# Minibinder design against a Burkholderiaceae receiver domain

The target was a response regulator receiver domain-containing protein from Burkholderiaceae.

Target sequence: MDPFAPAPKVTVWRMPRPASLQNHLLMIADDDQLACQSAAQVLRLAGFEVLTAYSGQEALRLARAAQPAVAILDLSMRIGNGWDTATTLRDEAQEMLLIAHTGFSTHSEWQRAESCGFDAYFVKPCDHDRLIGLIREFLGSCPRANSD

Starting binder: NPPGSMSFEEIKRIAKAEAASLGLEVTDEDIREVSDLFPDNLKRRALPHMLDILIYIGKQKAREAAQ

Predicted complex (target, then binder):
Amino acid sequence: MDPFAPAPKVTVWRMPRPASLQNHLLMIADDDQLACQSAAQVLRLAGFEVLTAYSGQEALRLARAAQPAVAILDLSMRIGNGWDTATTLRDEAQEMLLIAHTGFSTHSEWQRAESCGFDAYFVKPCDHDRLIGLIREFLGSCPRANSD
Amino acid sequence: NPPGSMSFEEIKRIAKAEAASLGLEVTDEDIREVSDLFPDNLKRRALPHMLDILIYIGKQKAREAAQ
């Protein structure tokens, strides 16, 4: 397998199946603030509530405080190392939908993301319809504990 | 124009051309609202992100029109 071959544009390896969801909150983490705000705005226009984080440290703090149902993480974050952040997020939130959304486009990076516990991998530029569809499928497949 | 800024007319021209290449329409109001999300001194760097949002809006409007 050529480690420099292109990764697929969109991969979904698995979907977590929590017994219930406490919220439908999304978090986006990307140290490129313009990219982060742009992605957040698209998701907000699609009807989601979205928190933004501009570093791995900020992402971990927000995840612990808000316990988002979905986290979308850029692996190329230079501050806080996106791979270490992903591993910690997975360890602390086993049932969260963890999505990579990254410019990293090689097969080796794609394989590493699966090994870190990502559920899905989206190569930039984002296929927004596929991303929104995945999130809606996840949120819709779990009982709404908070709506009761 | 200050470095990193873009006039509204330049943003509008590019946004409408990009949307048209995809068979989509975007309004002047949509363009202004999306442009206002980004500081003036970062608008040139933000242009790809503005286009990304605007294309999404155009797709949603096209979907609604096709119902």

All structures and binding outcomes here were computed from models of the complex, not measured.

## The binder's third helix and the target's hydrophobic patch

Round 1 made the change Y56F, and the predicted call was better. Binder Tyr56, on the third helix, had rested against target Val42, Leu45 and Ile132. Phe56 kept those contacts and reached target Ala46 and His128, while binder Gln60 gained a hydrogen bond to the backbone of target Leu45. This largely nonpolar patch probably suited a ring with no hydroxyl to bury. The variant became the parent sequence.

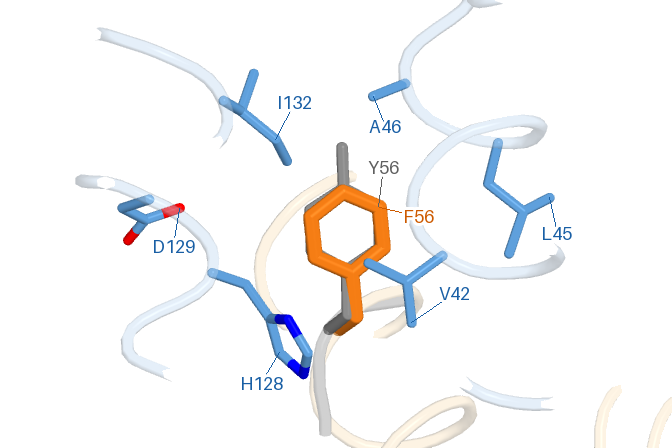
Y56F, with the old side chain gray, the new one orange, and target residues including Val42, Leu45 and Ile132 blue. Only one of the repeated predictions is pictured each time, with dashes for its possible hydrogen bonds; the text goes by what most predictions agree on, which may be fewer bonds.

Upon F38L, F56Y and R63K in round 2, the complex was predicted to form far less readily, and no reliable binding position emerged. The changes restored the hydroxyl, removed a ring from beside target Leu34 and altered the salt-bridge partner of target Asp129. Only the hydroxyl had been compared alone.

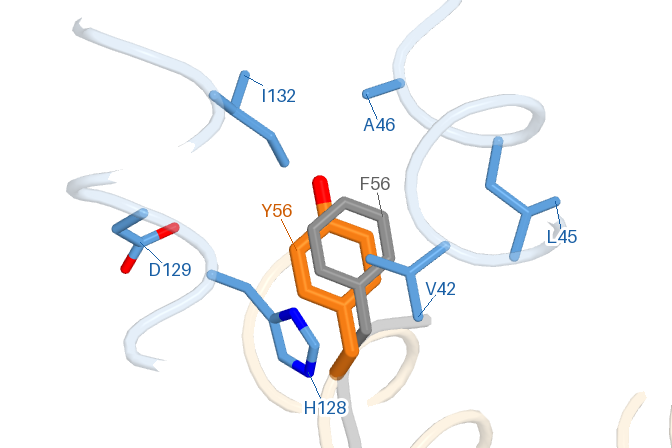
F56Y beside target Val42, Leu45 and Ile132.

Round 3 assessed D52Q, I53S and Q60W, and predicted binding was far weaker than for the parent sequence. There, binder Asp52 had hydrogen-bonded to target His128, binder Ile53 had lain against target Ser38 and Gln41, and binder Gln60 had bonded to the target backbone. The variant could not be placed confidently, and no single change could be blamed.

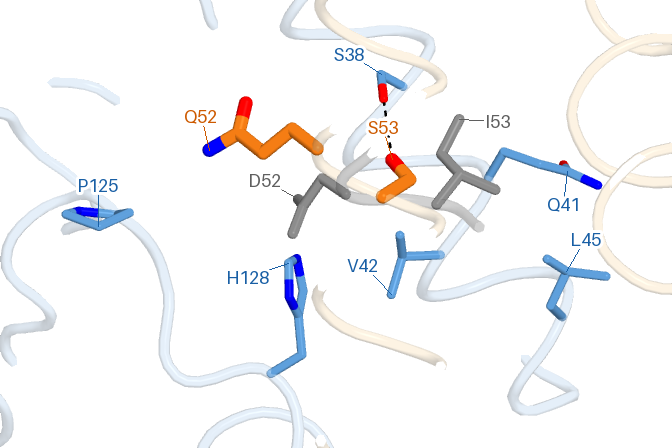
I53S and D52Q near target Ser38, Gln41 and His128.

## The binder's loops

For the L42E variant in round 4, predicted binding was about the same. Leucine and glutamate alike only grazed target Leu34 from this loop position, and the change was not kept.

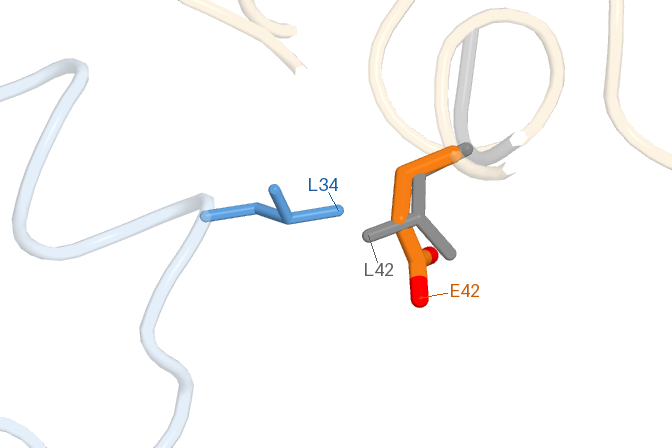
L42E beside target Leu34.

As for T27D in round 5, the binder was expected to hold the target much as the parent sequence did. Neither side chain made lasting target contact from this loop, and binder Thr27 stayed.

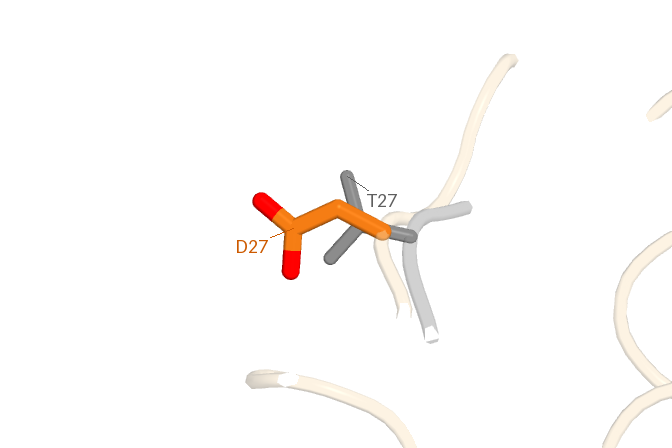
T27D, with no target residue close enough to draw.

## Along the target helix from Leu34 to Leu45

If tested, round 6's H49W, F56S and R63K variant was expected to come out far behind the parent sequence. Binder His49 had touched target Leu34, Ala35 and Ser38, but the variant found no dependable fit. Serine probably left the hydrophobic patch uncovered, though its effect could not be separated from the other changes.

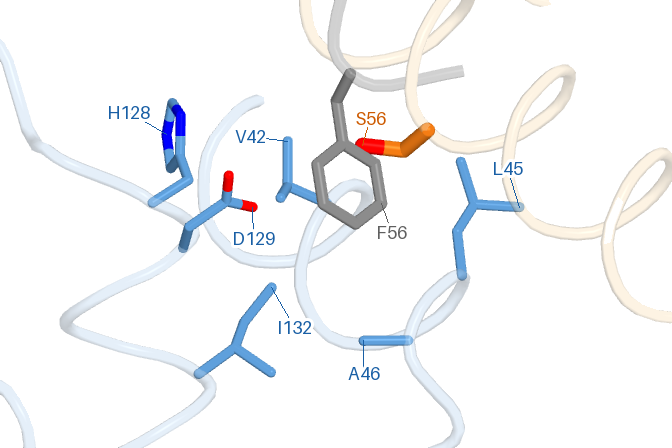
F56S facing target Val42, Leu45 and Ile132.

Round 7 combined A46E, I53P and F56H, and the predicted call was far worse. The binding position was uncertain. Proline could have disrupted the third helix, histidine made the ring at 56 more polar, and glutamate put a charge where binder Ala46 had met target Leu34.

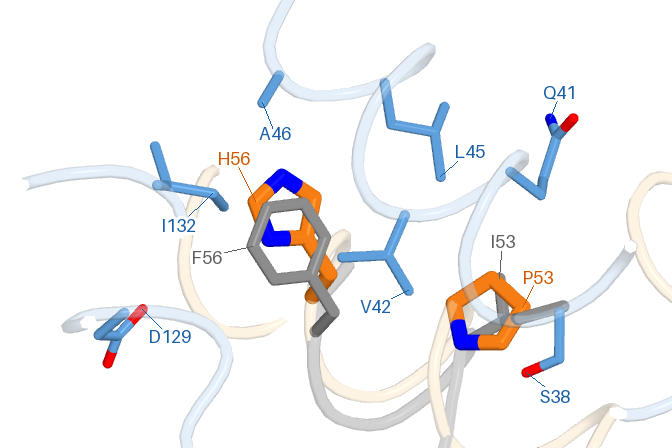
F56H and I53P near target Ser38, Gln41, Val42 and Leu45.

Upon E18K, L42E and H49Y in round 8, the complex was predicted to form more readily. Binder Tyr49 kept histidine's contacts, including a backbone hydrogen bond with target Ser38, and added a hydrogen bond to Asp32 in a target loop. Binder Arg45 gained a salt bridge to that same aspartate. Binder Glu42 now settled against target Leu34, while position 18, on the first helix, stayed off the interface. Tyrosine's longer reach was a plausible cause, since L42E alone had been neutral, but it was not isolated. All three changes entered the parent sequence.

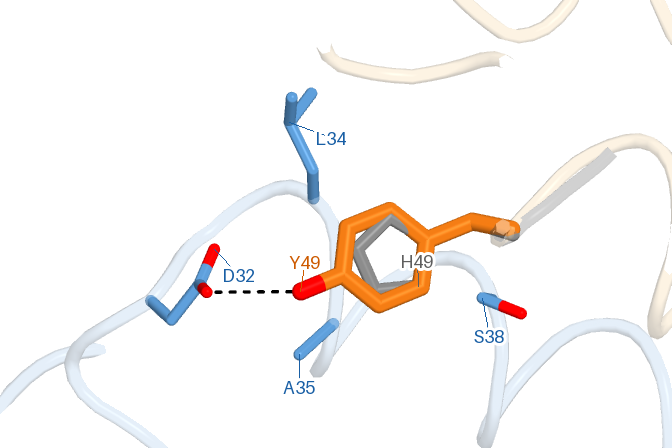
H49Y among target Asp32, Leu34, Ala35 and Ser38.

Round 9 assessed Y49W, and predicted binding was weaker than for the parent sequence. Tryptophan still covered target Leu34, Ala35 and Ser38 but lost the hydrogen bonds with Asp32 and Ser38. This single change suggested that aromatic bulk could not replace well-placed polar contacts.

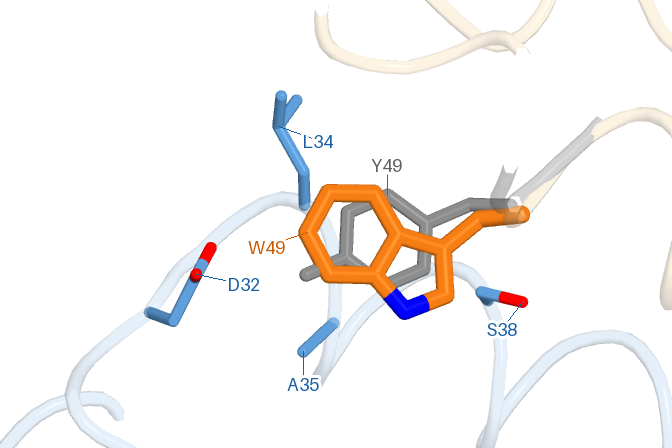
Y49W among target Asp32, Leu34, Ala35 and Ser38.

## Outer positions and the polar contacts

For round 10's A19L, S35Y and A65R variant, predicted binding was essentially unchanged. None of these binder positions steadily touched the target before or after, and the changes were dropped.

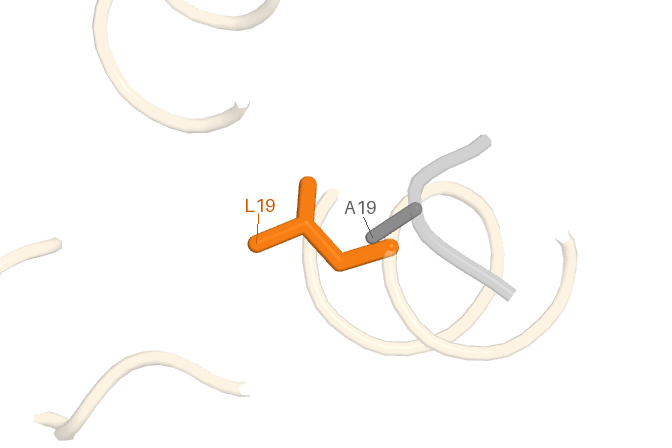
A19L, with no target residue close enough to draw.

As for F38Y, Y49T and D52N in round 11, the modelled hold on the target was far looser. No trustworthy arrangement emerged. Threonine was probably too short to reach target Asp32, asparagine removed the charge beside target His128, and tyrosine added a hydroxyl near target Leu34. Any of these could have contributed.

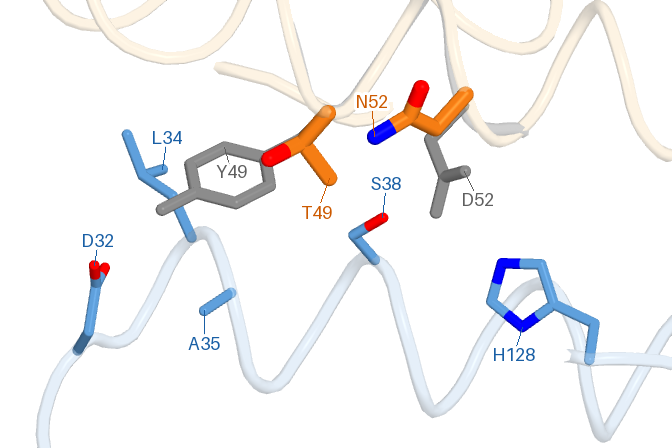
Y49T and D52N laid onto the parent's pose, near target Asp32, Ser38 and His128.

If tested, round 12's F38I, R45H and R63K variant was expected to trail the parent sequence by far. Its placement was unresolved. In the parent, binder Arg45 and Arg63 had formed salt bridges with target Asp32 and Asp129, respectively. Histidine, shorter and mostly neutral, probably could not sustain the first. Lysine kept the charge for the second but changed its geometry, and isoleucine removed the ring beside target Leu34.

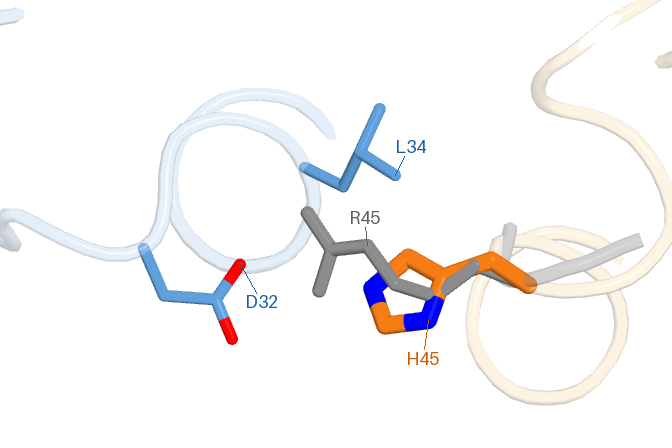
R45H beside target Asp32 and Leu34.

Round 13 combined Y49H, F56Y and Q60E, and the predicted call was far worse. Binder His49 lost the hydrogen bond to target Asp32, and binder Tyr56 lost touch with target His128. Binder Glu60 gave up the bond to target Leu45's backbone and sat near target Asp129, where like charges probably repelled.

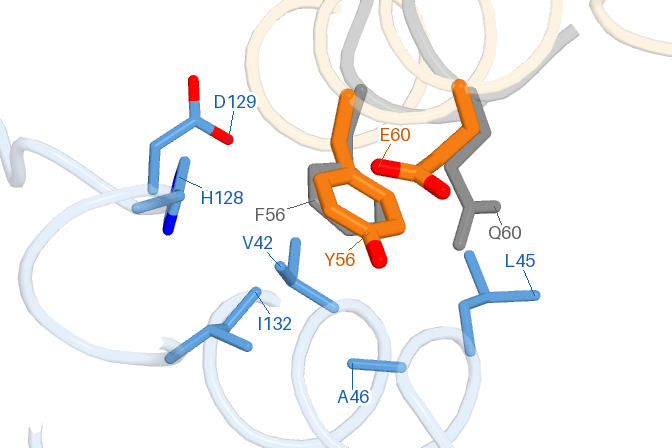
F56Y and Q60E near target Leu45, His128 and Asp129.

Upon T27D in round 14, the complex was predicted to form about as readily as with the parent sequence. As in round 5, this loop position made no steady target contact, and threonine was retained.

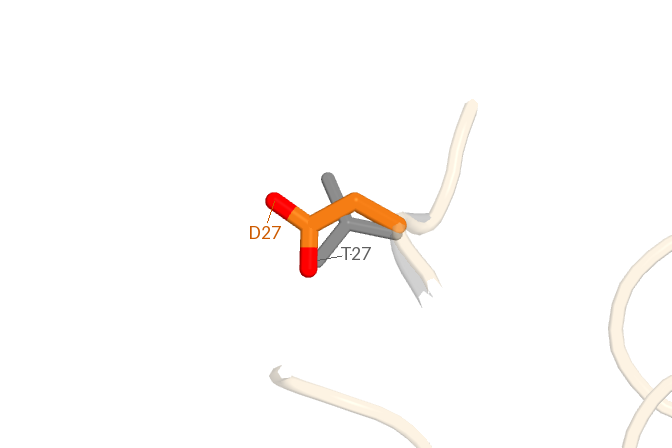
T27D, with no target residue near enough to show.

## Packing around target Leu34, Gln41 and Leu45

Round 15 assessed Y49D, F56L and I57W, and predicted binding was far weaker. The model gave no convincing placement. Aspartate may have been repelled by target Asp32, leucine offered the hydrophobic patch less surface, and tryptophan may have crowded target Leu45, which binder Ile57 had touched.

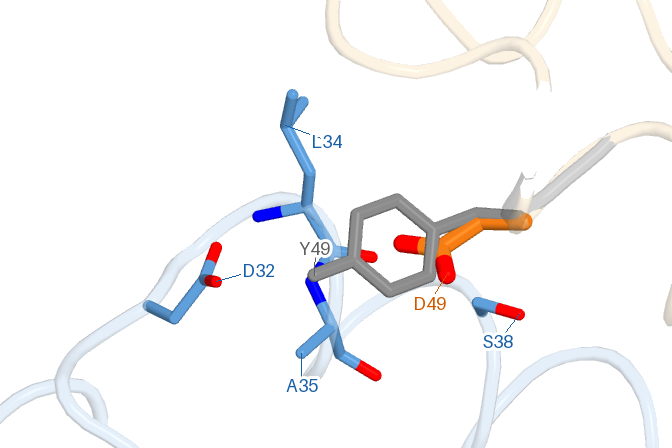
Y49D laid onto the parent's pose, near target Asp32, Leu34 and Ser38.

For round 16's A19L, L37M and I57L variant, the interface was predicted to bind better. Binder Met37, on the second helix, lay against target Gln41 as leucine had, and binder Leu57 kept the contact with target Leu45. Binder Leu19, on the first helix, made no steady contact. The unchanged partners did not explain the gain, although a subtly closer fit was possible. All three changes joined the parent sequence.

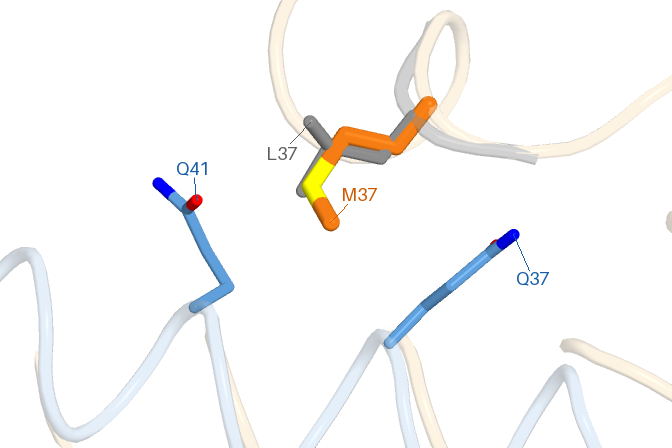
L37M beside target Gln37 and Gln41.

As for F38E, E42D and L57F in round 17, the binder was predicted to hold the target far more loosely. No reliable complex emerged. Binder Phe38 and Glu42 had both leaned on target Leu34, so charging one and shortening the other may have uncovered it. Phenylalanine may also have been too bulky beside target Leu45.

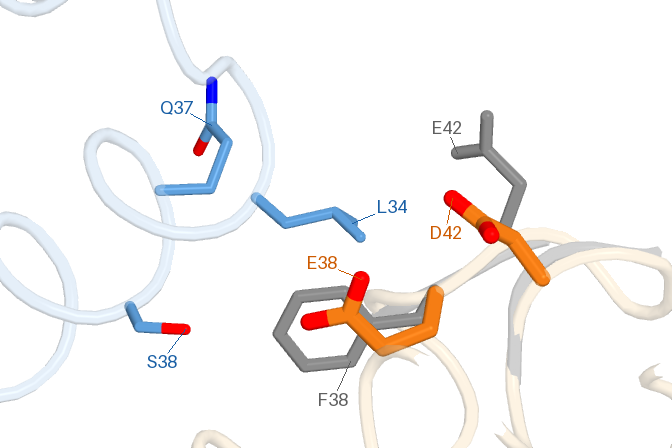
F38E and E42D near target Leu34, Gln37 and Ser38.

## The whole interface

The best design came from round 16 and carried E18K, A19L, L37M, L42E, H49Y, Y56F and I57L. It was predicted to bind far better than the starting binder, with a confidently modelled interface.

Final binder: NPPGSMSFEEIKRIAKAKLASLGLEVTDEDIREVSDMFPDNEKRRALPYMLDILIFLGKQKAREAAQ

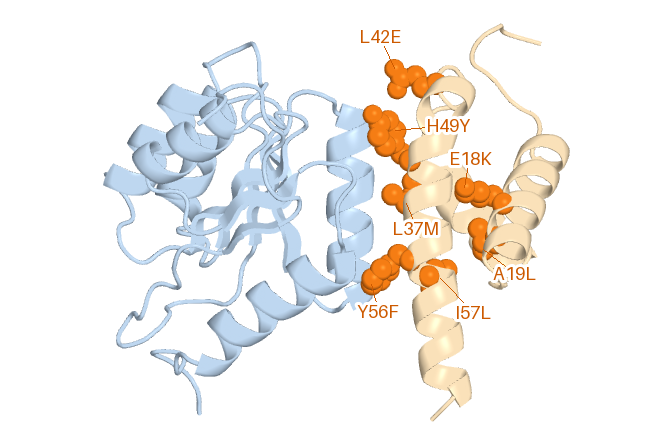
The final complex, with the target pale blue, the binder pale orange, and side chains that differ from the start as orange spheres.

The predictions favored two different aromatic residues on the binder's third helix: nonpolar Phe56 against target Val42, Leu45, His128 and Ile132, and Tyr49, which covered target Leu34, Ala35 and Ser38 while hydrogen-bonding to Asp32. Single changes supported phenylalanine over tyrosine at 56 and tyrosine over tryptophan at 49.

The other preferences rested on grouped changes and were less certain. The favored design paired binder Arg45 and Arg63 with target Asp32 and Asp129, binder Asp52 with target His128, and neutral binder Gln60 with the backbone of target Leu45. Hydrophobic Met37, Phe38, Ile53 and Leu57 on the binder lined the target helix.

The predictions disfavored combinations that put acids at binder positions 38, 49 or 60, polar side chains at 53 or 56, proline within the third helix, or substitutes for either bridging arginine.